# Design review: a nanobody against a Mur ligase C-terminal domain-containing protein

The target was a Mur ligase C-terminal domain-containing protein from a Flavobacteriales bacterium.

Target sequence: MRATIQSIEKALDNKLVSARKENLQRLADIEHRLEFVATVDGVEYINDAKSTDVNSTWYSLDCLEGPVIWIASSCQFEEDYALLKEVDISNVKALIVLGEAKDEFVRRFDGRIELVTKVNTLTEAVSHAMIGSDKGDMVLFSPACSDYQNFRHYKEAGQQFRKAVREVQLINR

Starting nanobody, numbered sequentially along the chain: QVQLQESGGGLVQAGGSLRLSCAVSGITVSTYTMYWYRQAPGKQRELVAIILKSGRTKYADSAKGRFTISRDNTKNTVYLQMDNLKPEDTAVYYCNAEDAVDDYWGQGTQVTVSS

Predicted complex (target, then binder):
Amino acid sequence: MRATIQSIEKALDNKLVSARKENLQRLADIEHRLEFVATVDGVEYINDAKSTDVNSTWYSLDCLEGPVIWIASSCQFEEDYALLKEVDISNVKALIVLGEAKDEFVRRFDGRIELVTKVNTLTEAVSHAMIGSDKGDMVLFSPACSDYQNFRHYKEAGQQFRKAVREVQLINR
Amino acid sequence: QVQLQESGGGLVQAGGSLRLSCAVSGITVSTYTMYWYRQAPGKQRELVAIILKSGRTKYADSAKGRFTISRDNTKNTVYLQMDNLKPEDTAVYYCNAEDAVDDYWGQGTQVTVSS
Repeated sequence: MRATIQSIEKALDNKLVSARKENLQRLADIEHRLEFVATVDGVEYINDAKSTDVNSTWYSLDCLEGPVIWIASSCQFEEDYALLKEVDISNVKALIVLGEAKDEFVRRFDGRIELVTKVNTLTEAVSHAMIGSDKGDMVLFSPACSDYQNFRHYKEAGQQFRKAVREVQLINR
Repeated sequence: QVQLQESGGGLVQAGGSLRLSCAVSGITVSTYTMYWYRQAPGKQRELVAIILKSGRTKYADSAKGRFTISRDNTKNTVYLQMDNLKPEDTAVYYCNAEDAVDDYWGQGTQVTVSS
């Protein structure tokens, strides 16, 4: 008897999540890992640029207990998209995709997230997050992808996220 | 085929009001997030207002208290009521419909606010 696709995907996700959670705990306190950047108008901005795969981003989303506006990078790999289907994203109220996203990526969130939008820069992403947020929300930059079209490595992406957040702090004081 | 057609722009004195309309065909507006953007000459396009599929609305700080986005599902039309207009509101205003995979734009309507 063939196991259902859902049961196989759930078993795989559990193995990946458990291994990734252990690794993340050992790497706690590193730059670009669930790093608090600022609070702007009652909204917390969190840099998680080091989460360059689905399991790392899943762990980050699972650690946050409030409504999340999630800024993700576009993915080029179909395997990463399939794993995202089984992730619990019930705390995600909006998804902002940085870069040119494949339809397969955004379809994984169809009907699961009320607001899904695409932007070209981290400055745009933070601006959309600020407009779409309410007090008590968290804005999480967590790419979920190992392949950034506009960055050489996650540190560059994290630095640009911090810069974008500081820019909106100055505009909105 | 999908078409978004903005109308209602024009010349208005500061302190005046305009109501922009975005008549939509080919899709149902209530199944999309609807946006108003604007772009002044030499500036980047900026988001002005959002109406979510649920009917909830969000506004940029520059629009709060002065602009109101609304939707009439029976006419398949989205509106932007713009009150207490200022010269800095002068721009081309664009209607945008977006869902997970689709991204449709109108051609824009000019709003000019004289002092």

All structures and outcomes here were predicted by computer, not measured in an assay.

## The CDR2 loop

Round 1 swapped the binder's arginine 56 to glutamate, and the complex was predicted to be looser than with the starting design. Neither version could be placed reliably on the target, so no contact explained the loss. The charge reversal may have met an acidic surface.

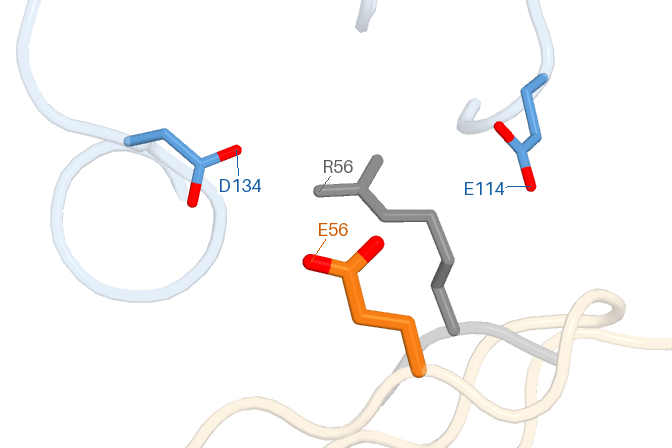
Arginine 56 to glutamate, with the old side chain in gray, the new one in orange, and target Glu114 and Asp134 in blue. Here and below, any dashes link polar atoms that lie close in one sampled model; a bond that most other predictions lack is treated as absent in the text.

Round 2 tried leucine 52 to histidine; modelled binding dropped, and the starting design stayed. Histidine is more polar than leucine, but with the placement still uncertain, the cause remained open.

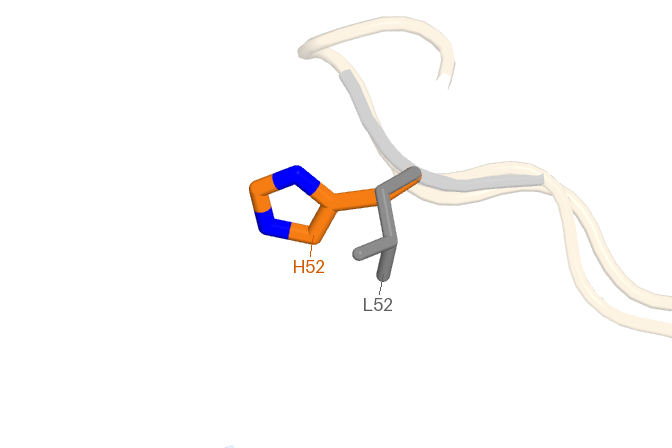
Leucine 52 to histidine, with the old binder laid onto the new pose and no target residue close enough to draw.

## CDR3, CDR1 and the target's strand and helix

In round 3, predicted affinity after swapping glutamate 98 to glutamine turned out far higher, and this became the best design so far. The binder now took a definite position, with Gln98 in CDR3 grazing the target's strand at Val116, Thr117 and Lys118. Such light contact suggested that the benefit came from removing a negative charge.

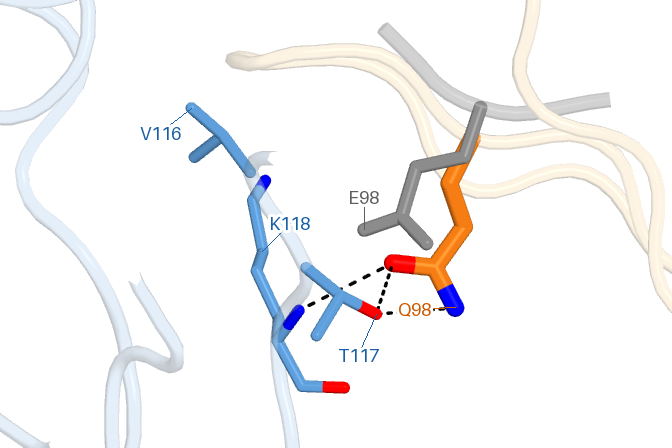
Glutamate 98 to glutamine, with target Val116, Thr117 and Lys118.

Round 4 swapped threonine 28 to serine, and the complex was predicted to be about as tight as with the best design so far. Neither residue made steady contact with the target from this CDR1 position. Threonine stayed.

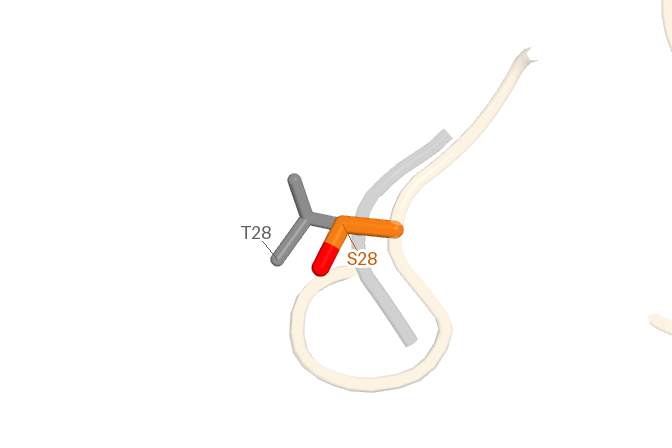
Threonine 28 to serine, with no target residue close enough to draw.

Round 5 tried glutamine 98 to arginine; modelled binding rose, and the swap was kept. Where glutamine had only grazed the strand, the longer, positive Arg98 formed a salt bridge with Glu124 on a target helix. That acid could explain the order of preference: arginine, then glutamine, then glutamate. The binder's Tyr35 also settled against target His128 and took over the hydrogen bond to it from binder Tyr37. Meanwhile, binder Ala100 left target Asp110, and binder Val101 lost its backbone hydrogen bond to target Lys118.

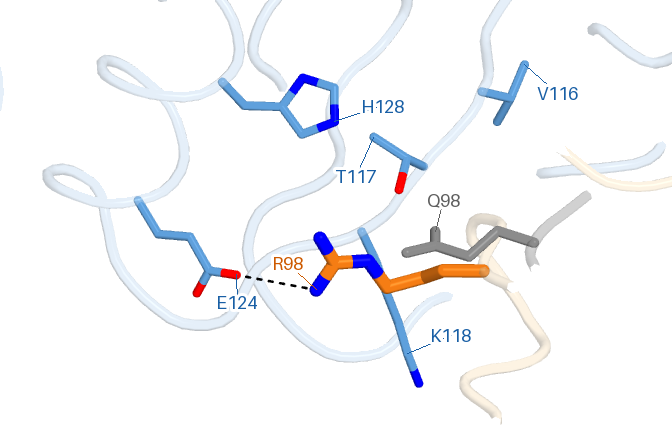
Glutamine 98 to arginine, with target Val116, Thr117, Lys118, Glu124 and His128.

In round 6, computed affinity after swapping tyrosine 35 to arginine turned out far lower. Tyr35 in CDR1 had offered target His128 both a ring to lie against and a hydrogen bond. With arginine, the binder could no longer be placed reliably, probably because a flexible, charged chain could not reproduce that fit.

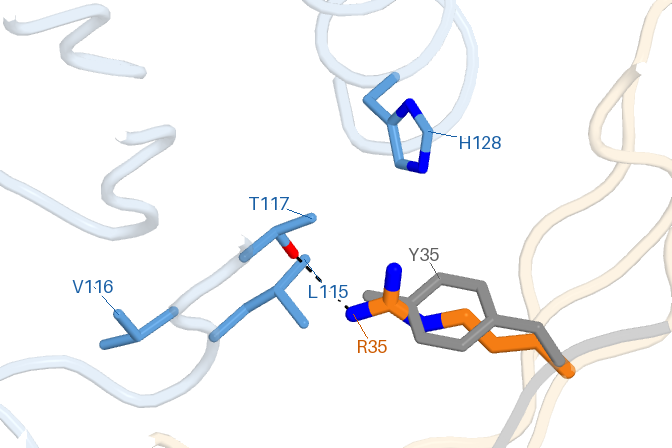
Tyrosine 35 to arginine, with target Leu115, Val116, Thr117 and His128.

Round 7 swapped aspartate 99 to tyrosine, and the predicted complex was far looser than with the best design so far. Asp99 in CDR3 had only brushed target Val116, Thr117 and Lys118, whereas tyrosine brushed target Asp110. Binder Tyr37 replaced Tyr35 at target His128, and binder Thr33 left target Leu115. The bulky ring apparently shifted the whole interface, and a new salt bridge from binder Arg45 to target Glu124 did not compensate.

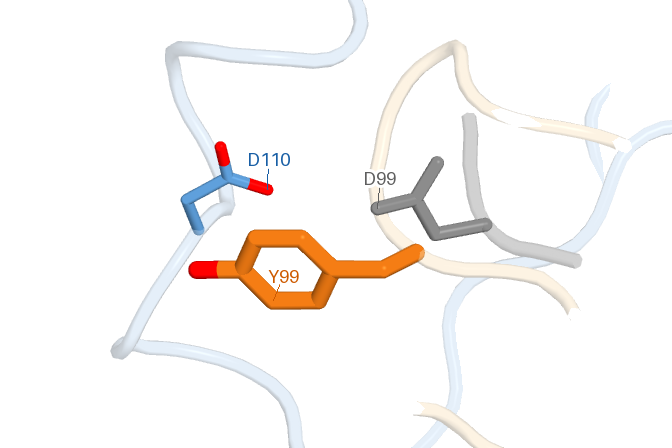
Aspartate 99 to tyrosine near target Asp110, with the old binder laid onto the new pose.

Round 8 tried threonine 33 to glutamine in CDR1; modelled binding dropped sharply. Like threonine, glutamine rested against target Leu115, and it added a hydrogen bond to the backbone of target Val116. However, the hydrogen bond to target His128 passed from binder Tyr35 to Tyr37, suggesting that the longer side chain had nudged the binder out of position.

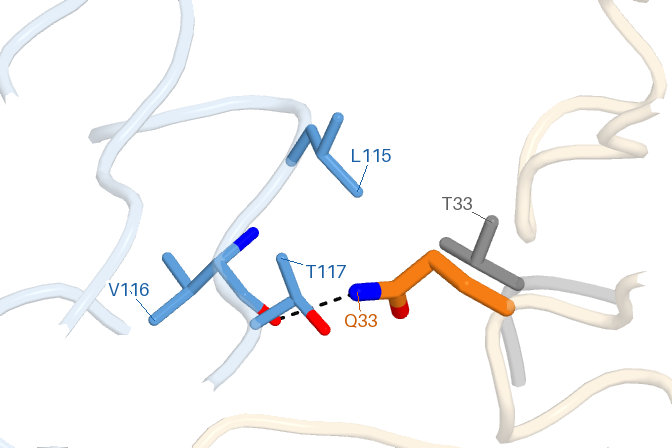
Threonine 33 to glutamine, with target Leu115, Val116 and Thr117.

In round 9, predicted affinity after swapping aspartate 99 to serine turned out far lower. Of aspartate's light contacts with the target strand, serine kept only Val116, and binder Tyr37 again took Tyr35's hydrogen bond to target His128. Since serine is small, bulk alone could not explain this position's sensitivity.

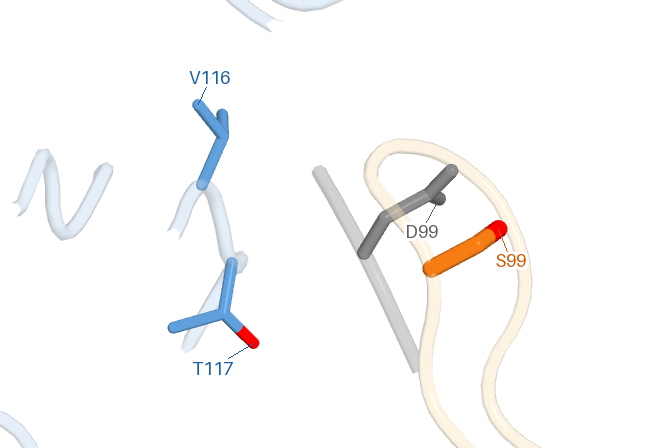
Aspartate 99 to serine, with target Val116 and Thr117.

Round 10 swapped aspartate 99 to arginine, and the complex was expected to be far looser than with the best design so far. Arg99 left the strand to skim target Asp110, which binder Ala100 now leaned on. Binder Tyr35 lost both its contacts with target His128, while Tyr37 gained the hydrogen bond. The salt bridge from binder Arg56 to target Glu114 also broke, so the disturbance reached CDR2.

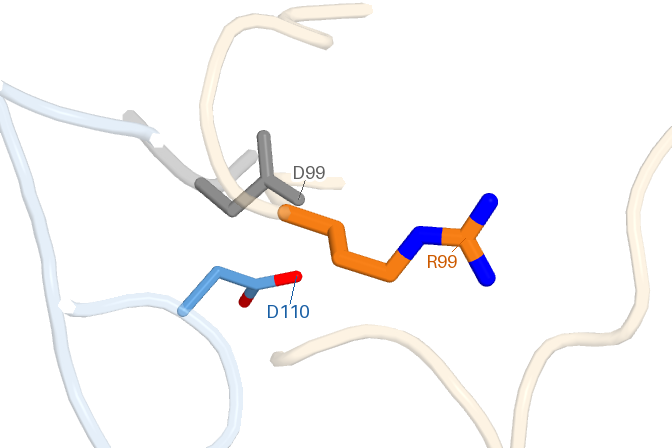
Aspartate 99 to arginine near target Asp110, with the old binder laid onto the new pose.

## CDR2 and the target's Asp134 loop

Round 11 tried lysine 58 to glycine; computed binding fell steeply. Lys58 had lain against target Gly132 and formed a salt bridge with target Asp134, despite the like charge of target Lys93 nearby. Glycine left the binder without a dependable placement. The lysine's contacts probably outweighed any repulsion, though added backbone flexibility may also have hurt.

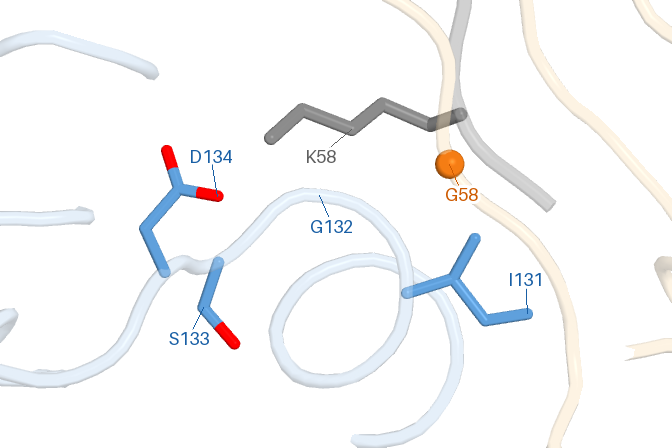
Lysine 58 to glycine, with target Ile131, Gly132, Ser133 and Asp134.

## CDR3 and the outer part of CDR1

In round 12, predicted affinity after swapping aspartate 99 to tryptophan turned out far lower. Aspartate had sat lightly by the target strand, while the variant could not be placed with confidence. The large ring may have disrupted the shape of CDR3.

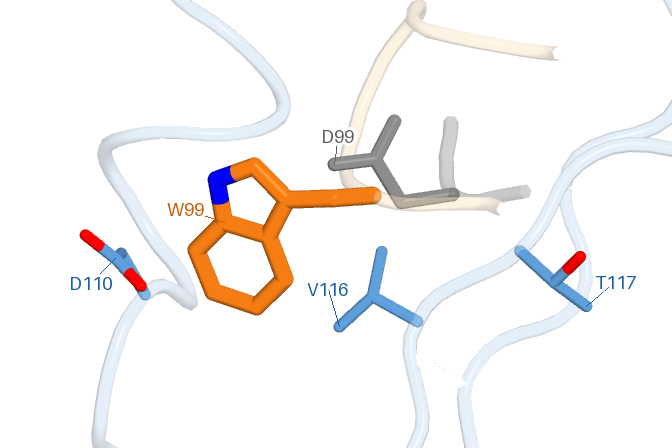
Aspartate 99 to tryptophan, with the variant laid onto the earlier design's pose beside target Asp110, Val116 and Thr117.

Round 13 swapped aspartate 99 to valine, and the modelled complex was far looser than with the best design so far. Valine grazed target Asp110 instead of the strand, and target His128 lost binder Tyr35 while gaining a hydrogen bond from binder Tyr37. Losses with such varied replacements suggested that aspartate's charge or geometry helped hold the loop in place.

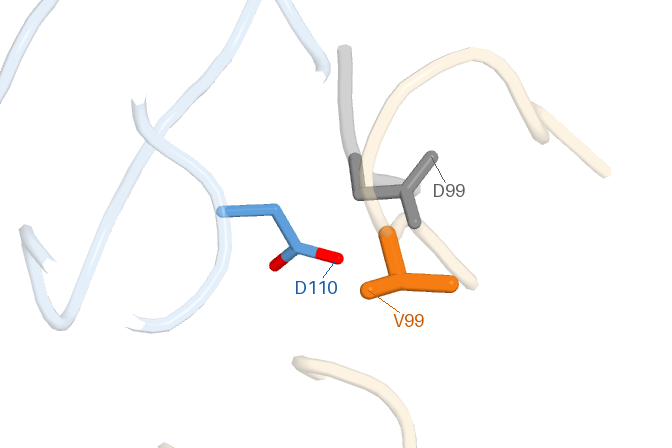
Aspartate 99 to valine near target Asp110, with the old binder laid onto the new pose.

Round 14 tried threonine 28 to serine again, now alongside Arg98; modelled binding rose, and the swap was kept. Neither residue touched the target steadily, but the backbone of binder Val101 regained its hydrogen bond to target Lys118. The effect was presumably indirect and dependent on context, since the same swap had made little difference alongside Gln98.

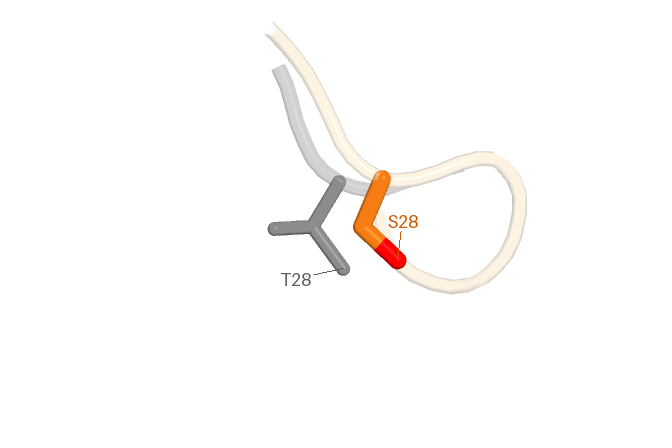
Threonine 28 to serine, with no target residue near enough to show.

In round 15, computed affinity after swapping aspartate 99 to serine, now alongside Ser28, turned out far lower. Where aspartate had only brushed the strand, Ser99 formed a backbone-to-backbone hydrogen bond with target Lys118. Binder Tyr35 nevertheless lost its hydrogen bond to target His128, which may have mattered more.

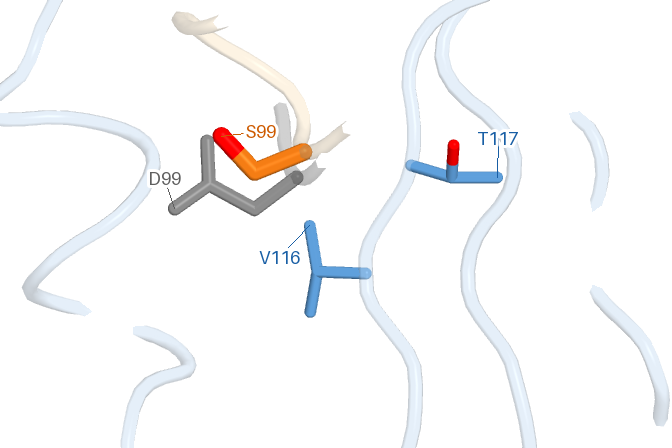
Aspartate 99 to serine, beside target Val116 and Thr117.

Round 16 swapped alanine 100 to leucine, and the predicted complex was looser than with the best design so far. Ala100 had nestled against target Val116 and Thr117, with a hydrogen bond joining its backbone to that of Val116. Leucine also reached target Val97 and Val106 but lost that bond. Binder Thr33 left target Leu115, and the hydrogen bond to target His128 moved from binder Tyr35 to Tyr37. The extra hydrophobic contact apparently came at the cost of close backbone pairing.

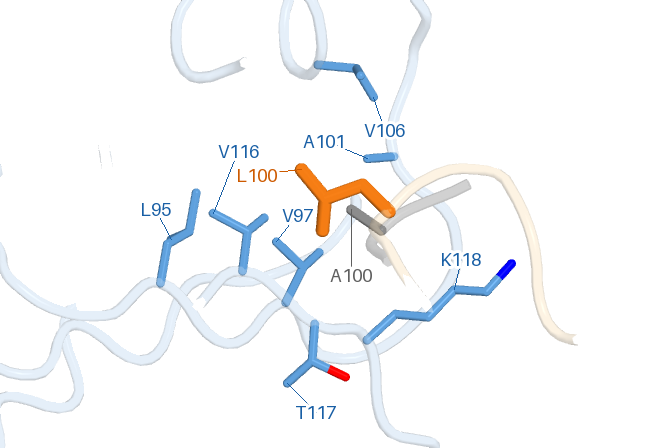
Alanine 100 to leucine, with target residues including Val97, Val106, Val116 and Thr117.

## CDR2 beside the target's Ile131

Round 17 tried tyrosine 59 to glycine; modelled binding dropped sharply. Both residues only skimmed target Ile131, so direct contact did not explain the loss. Binder Arg56 gained contact with target Glu114, but binder Arg98 lost its hydrogen bond to target Thr117, and binder Tyr37 took Tyr35's bond to target His128. The ring may have braced the nanobody itself.

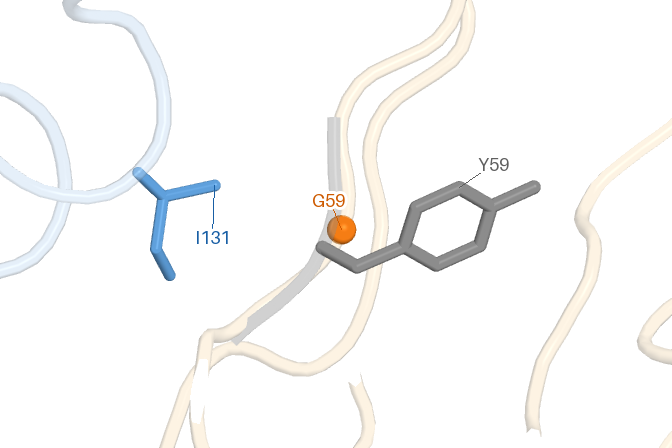
Tyrosine 59 to glycine, with target Ile131.

## The whole interface

The best design overall came from round 14 and carried threonine 28 to serine and glutamate 98 to arginine. It had a confidently modelled interface and was predicted to bind far better than the start.

Final sequence: QVQLQESGGGLVQAGGSLRLSCAVSGISVSTYTMYWYRQAPGKQRELVAIILKSGRTKYADSAKGRFTISRDNTKNTVYLQMDNLKPEDTAVYYCNARDAVDDYWGQGTQVTVSS

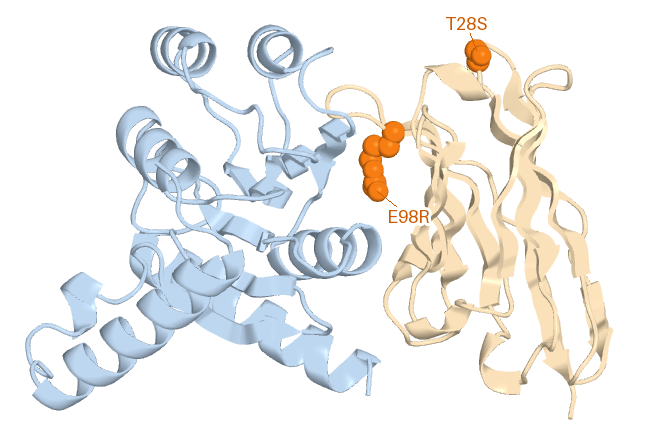
The final complex, with the target in pale blue, the binder in pale orange, and the changed side chains, Ser28 and Arg98, as orange spheres.

The predictions favored positive side chains facing the target's acids: binder Arg98 at Glu124, Lys58 at Asp134, and Arg56 at Glu114 and Asp134. They also favored binder Tyr35 against target His128, with hydrogen bonds to it and to target Thr117. Hydrophobic contact came from binder Leu52 at target Leu115, and from binder Leu47, Ile50 and Ala60 at target Ile131, though those three were never varied.

Along the target's strand, the predictions preferred small binder residues, Thr33 and Ala100, with backbone hydrogen bonds from binder Ala100 and Val101 to target Val116 and Lys118. The binder's Asp99 and Tyr59 were worth keeping despite their faint contacts, and its Ser28 helped in the design carrying Arg98.

The changes to avoid in the binder were acids at 56 or 98, histidine at 52, arginine at 35, glycine at 58 or 59, longer side chains at 33 or 100, and every tested replacement of Asp99. Once binder Tyr35 had its hydrogen bond to target His128, every swap that lost it lowered predicted binding, whatever contacts were gained elsewhere.